Editing a minibinder against a bacterial ferredoxin domain

The surface this binder covers is made mostly of loops, with exposed backbone, a few hydrophobic side chains and a scattering of acidic ones. It belongs to a bacterial 2Fe-2S ferredoxin-type domain-containing protein, and the 70-residue minibinder meets it with its second and third helices. Every structure and binding outcome here is a computed prediction, not a laboratory measurement.

The target sequence: MTAAPRPTTEAGADVTILLDRATTTVPRRAGETILETARRAGLTPPFSCEAGNCGTCMAKLTEGTATMRVNDALMDDEVDEGYVLTCQAVPDAGNVVVDYED

The starting binder: PPLPAEFLALLRGTNFVDPKKLFEARKRLREIVERAEAAGDDDLAKRLIKEFRKHLIQQRKEHRAELLAN

Each mutant is made from the current lead, the best binder so far, and compared with it.

Would R26F, I57R and R60W together be expected to loosen the binder's hold? Its Arg26 hydrogen-bonds to the target backbone at Cys54 and Ala73, its Ile57 touches target Asp102, and its Arg60 bonds to the backbone of target Thr56, Met58 and Tyr100. Yes, the predicted hold is far weaker. The mutant cannot be placed reliably on the target. Losing the arginines' hydrogen bonds is a plausible cause, though no single edit can be blamed.

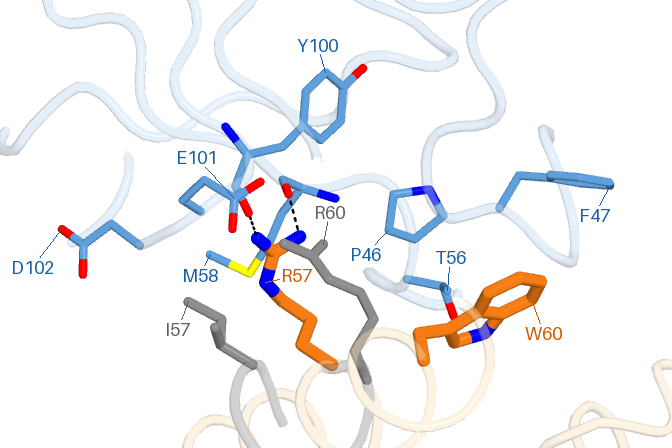
R60W and I57R near target Pro46, Thr56, Met58, Tyr100 and Asp102, with old side chains in gray, new ones in orange and target residues in blue. Throughout, dashed lines are the polar contacts of just the one model drawn; the description keeps to bonds found in a majority of the models.

Is F23M, which replaces a ring resting against target Asn53, a neutral change? Yes, it is predicted to be neutral, and the starting design stays. Methionine touches the same asparagine, suggesting that this contact does not need an aromatic ring.

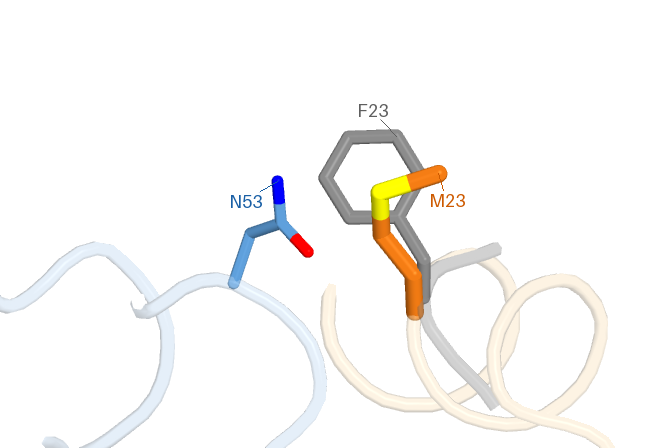
F23M beside target Asn53.

Is modelled binding impaired by E37R, at a second-helix glutamate with no lasting target contact? Not at all: predicted binding improves, and this mutant becomes the current lead. The new arginine forms a salt bridge with target Asp77, although binder Leu29 loses touch with target Met75. Reversing the charge probably helps by giving an acidic neighbor a positive partner.

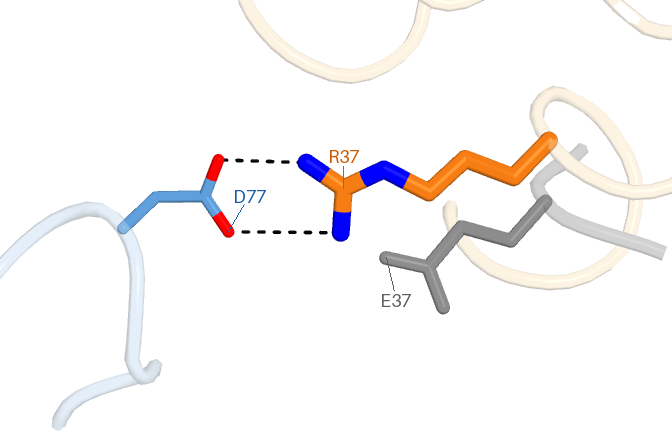
E37R with target Asp77.

Does L56V, which shortens a third-helix leucine lying against target Met58, improve recognition? No, modelled recognition is about the same, and the edit is set aside. Valine makes no lasting contact, but binder Ile57 now meets that methionine, which may compensate.

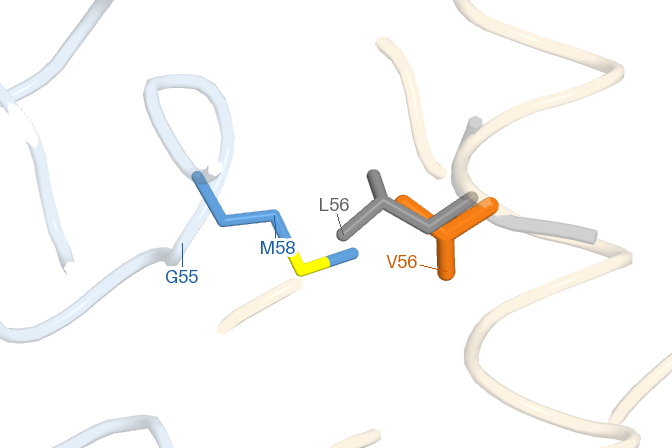
L56V near target Gly55 and Met58.

Are L22E, R53W and R64I predicted to leave the target bound more firmly? Binder Leu22 touches target Cys54, binder Arg53 forms salt bridges with target Glu78 and Glu81, and binder Arg64 pairs with target Asp20 while hydrogen-bonding to target Thr44. No, the target is predicted to be held far less firmly, and no dependable binding arrangement emerges. Removing positive charges while adding a negative one probably suits this acidic surface poorly, but the individual effects cannot be separated.

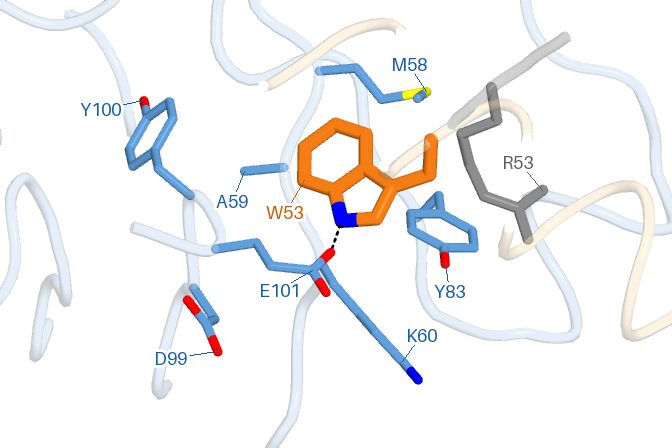
R53W with target residues including Met58, Tyr83 and Tyr100.

Would L56Q compromise the predicted hold by putting a polar side chain where leucine touches target Met58? Unlikely: the computed hold tightens, and the edit joins E37R in the current lead. Glutamine keeps the methionine contact and adds a hydrogen bond to the backbone of target Gly55. Elsewhere, binder Leu22, Leu29 and Ile57 gain contacts, while binder Arg26 loses its bond to target Cys54. The amide may explain the gain, since neither leucine nor valine has a side chain that can form a hydrogen bond.

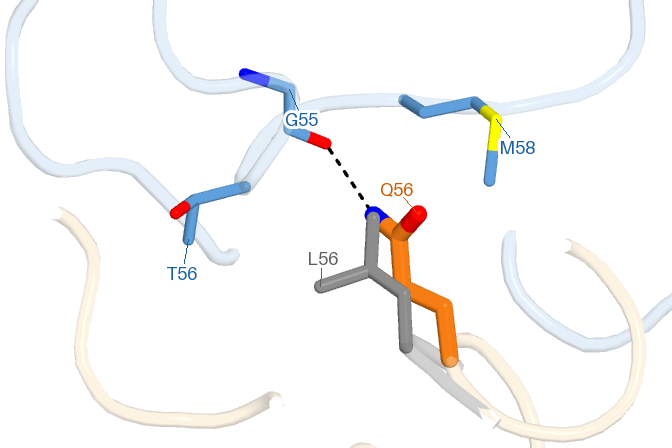
L56Q with target Gly55, Thr56 and Met58.

Is R28Q, at a second-helix arginine that does not consistently touch the target, neutral for binding? Yes, it is neutral in the prediction and is not kept. Glutamine makes no lasting contact either, so charge at this position seems to matter little.

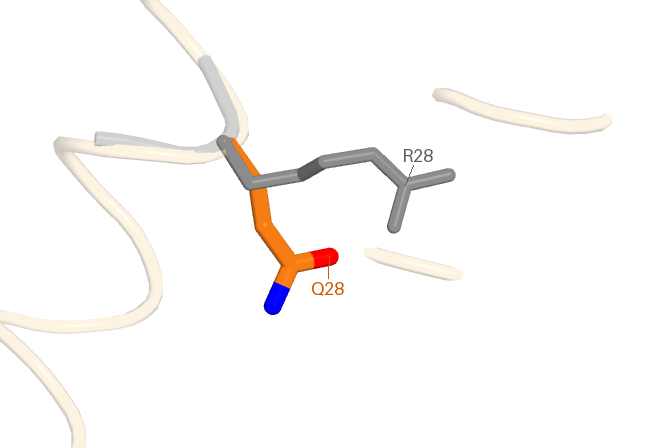
R28Q, with no target residue close enough to draw.

Does computed binding suffer from V33M, which lengthens a side chain touching target Met75? Yes, predicted binding is impaired. The new methionine keeps that contact, but binder Ile49 loses target Met75 and Asp77, and binder Gln56 loses target Met58. The longer side chain may crowd a spot that valine fits, disturbing the neighboring helix.

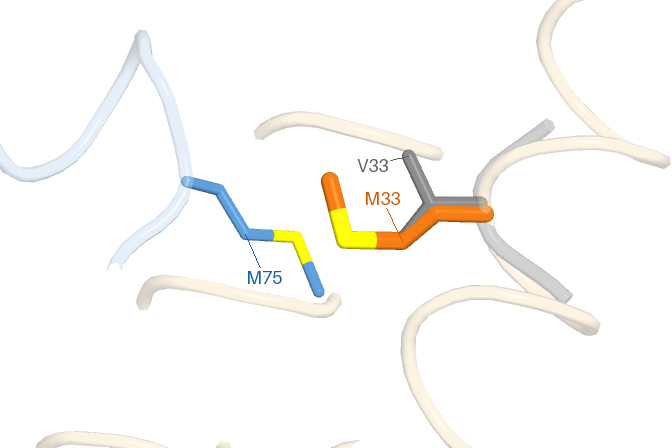
V33M beside target Met75.

Do L22F, R26E and R37Q confer better recognition? In the current lead, Leu22 lies against target Cys54 and Gly55, Arg26 engages target Ala73 and Glu78, and Arg37 pairs with target Asp77. No, predicted recognition is much worse, and the binder's placement is too uncertain to read contacts from. A likely contributor is the removal of salt bridges, along with a new negative charge near target Glu78, though the bulkier phenylalanine may also play a part.

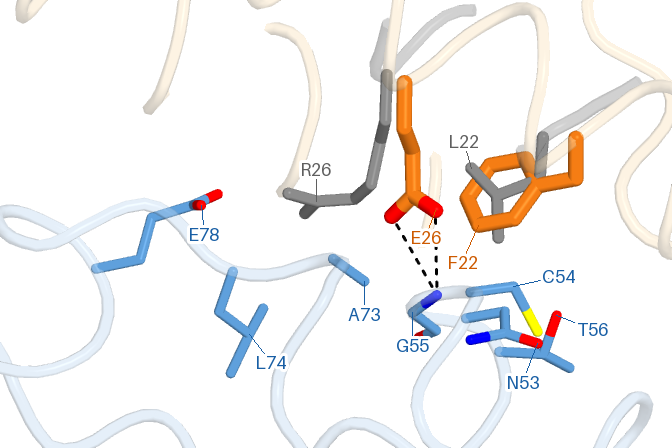
R26E and L22F with target residues including Cys54, Gly55, Ala73 and Glu78.

Is the target expected to be held more firmly after R60E? The binder's arginine rests on target Pro46 and hydrogen-bonds to the backbone of target Thr56, Met58 and Tyr100. No, less firmly, according to the prediction. Glutamate retains only the proline contact. Unlike arginine, it cannot donate hydrogen bonds to backbone carbonyls, which probably accounts for the decline.

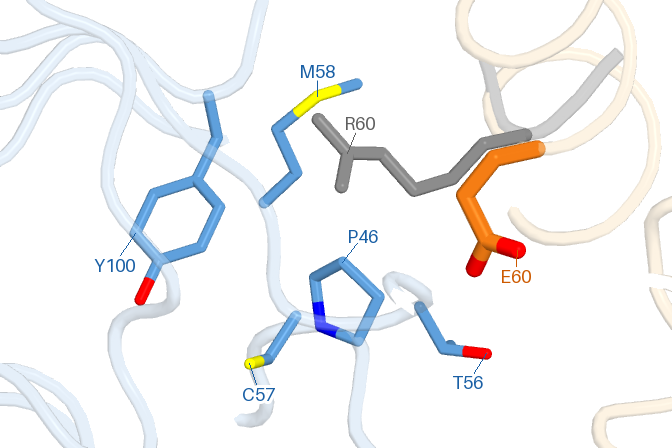
R60E among target Pro46, Thr56, Cys57, Met58 and Tyr100.

Would F23M, R60Q and L68R weaken the modelled hold? Binder Phe23 touches target Asn53, binder Arg60 makes the backbone bonds just described, and binder Leu68 sits against target Asp20. Yes, the hold is expected to weaken. The methionine reaches target Asn53 and Cys54, and the new arginine forms a salt bridge with target Asp20, but the glutamine only grazes target Thr56. Binder Lys61 and Arg64 gain salt bridges to target Glu101, while that Arg64 gives up its bonds to target Thr44. It may be that extra charge pairs cannot make up for the lost hydrogen bonds.

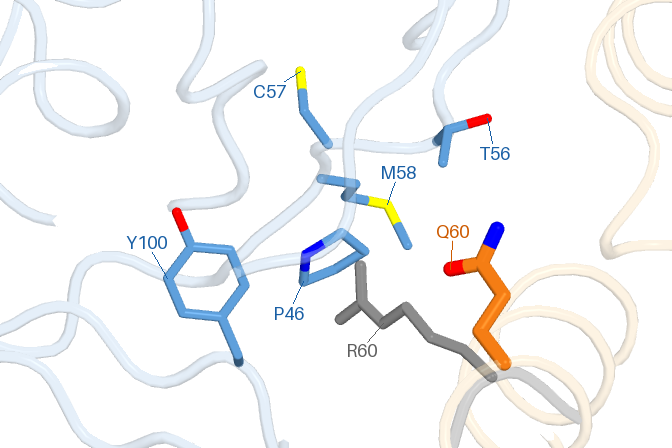
R60Q among target Pro46, Thr56, Cys57, Met58 and Tyr100.

Is L22F on its own neutral, given that the leucine nestles against target Cys54 and Gly55? No, it is predicted to be detrimental. The ring contacts target Gly55 and Thr56 instead, and binder Arg26, Arg30 and Arg53 lose close packing with target Ala73, Met75 and Glu78, respectively. Phenylalanine appears too bulky to sit here without shifting the surrounding interface.

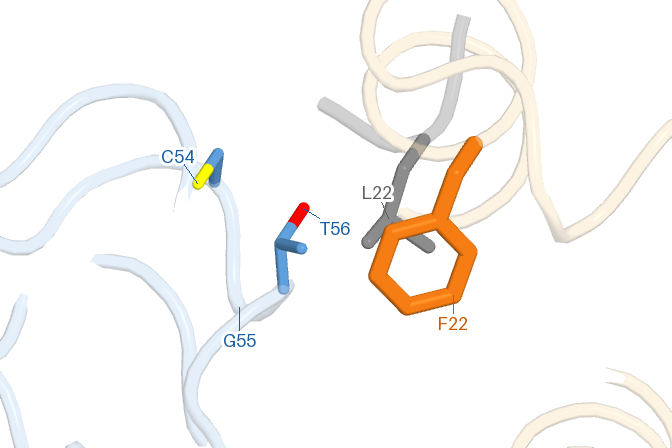
L22F with target Cys54, Gly55 and Thr56.

Is modelled binding impaired by N70Q, at the binder's C-terminal residue, which has no stable target contact? No, predicted binding is preserved, and the current lead stands. Glutamine finds no partner either, as might be expected of a conservative change outside the interface.

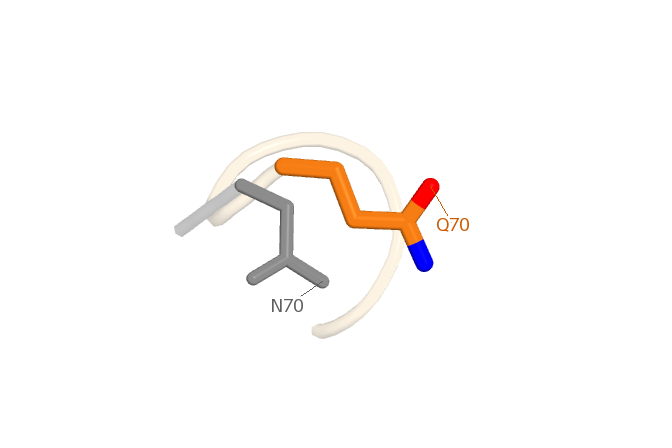
N70Q, with no target residue near enough to show.

Do R30P, K61A and R64M improve recognition? Binder Arg30 leans on target Met75, binder Lys61 bonds to the backbone of target Glu101, and binder Arg64 engages target Asp20 and Thr44. No, computed recognition worsens sharply. Proline still touches target Met75, but alanine has no lasting contact, methionine merely brushes target Thr44, and binder Leu68 loses target Asp20. Both the missing polar bonds and the strain of proline within a helix could contribute.

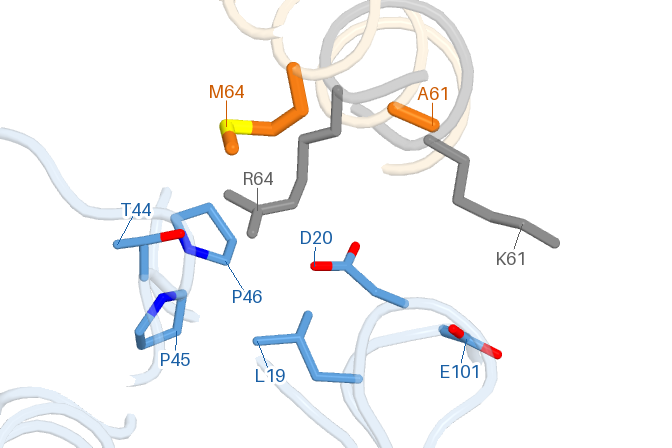
R64M and K61A with target residues including Asp20, Thr44 and Glu101.

Are F23M, L48M and N70Q expected to give a firmer grip than the current lead has? Binder Phe23 touches target Asn53, while binder Leu48 and Asn70 have no regular target partner. Yes, the predicted grip is firmer, and all three edits pass into the current lead. Binder Met23 touches target Cys54 as well as Asn53, the other new residues stay out of the interface, and binder Leu29 loses target Met75. The contacts do not settle the cause: F23M alone is neutral in the starting design, N70Q alone is neutral too, and L48M is never tried by itself.

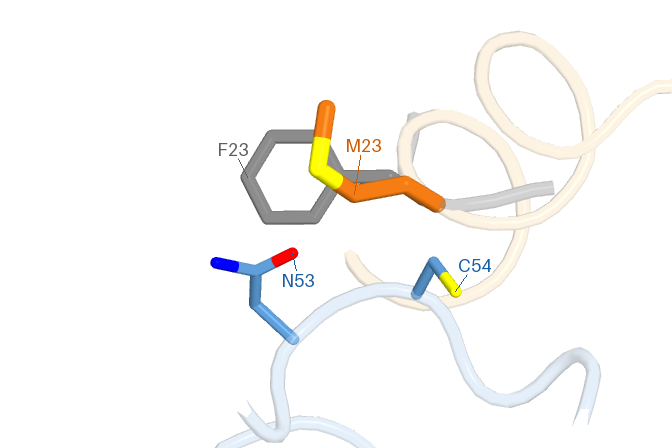
F23M beside target Asn53 and Cys54.

Would L68A compromise the predicted hold by trimming the leucine that touches target Asp20? Unlikely: the modelled hold stays about the same, and the edit is not kept. Alanine loses the contact, which suggests that it contributes little.

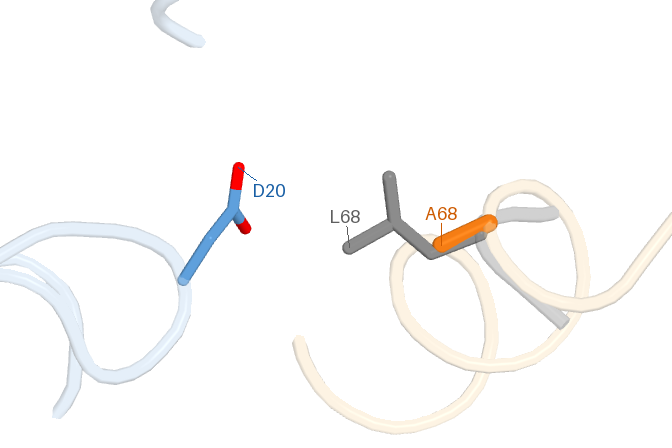
L68A near target Asp20.

The best design overall carries F23M, E37R, L48M, L56Q and N70Q. It is predicted to bind far better than the starting design, and its interface is modelled with confidence.

Its sequence: PPLPAEFLALLRGTNFVDPKKLMEARKRLREIVERARAAGDDDLAKRMIKEFRKHQIQQRKEHRAELLAQ

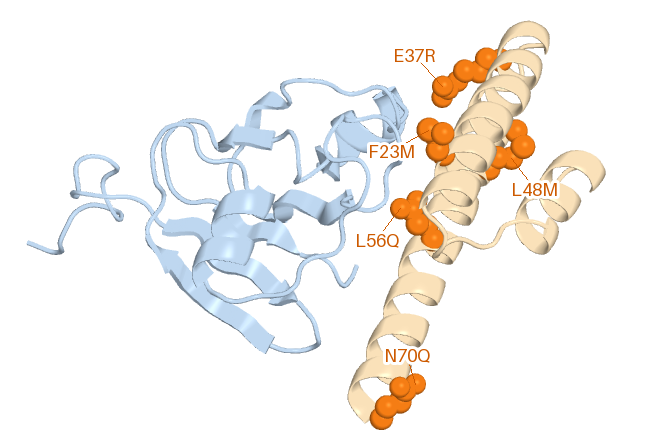
The final complex, with the target in pale blue, the binder in pale orange and side chains that differ from the start as orange spheres.

Against this target, the predictions favor positive side chains placed directly opposite acidic ones. The binder's arginines supply them: Arg26 for target Glu78, Arg37 for target Asp77, Arg53 for target Glu78 and Glu81, and Arg64 for target Asp20. Of these, only Arg37 is supported by a single edit. The predictions also favor hydrogen-bond donors long enough to reach the target's backbone, especially binder Gln56 and Arg60.

Hydrophobic contacts fare best at a modest size, with binder Leu22 against target Cys54 and Gly55, and binder Val33 against target Met75. Binder position 23 accepts phenylalanine or methionine, and positions 28, 68 and 70 tolerate the single edits tried. The predictions argue against extra bulk at binder positions 22 and 33, against replacing its Arg60, and against combinations that strip several positive side chains from the interface.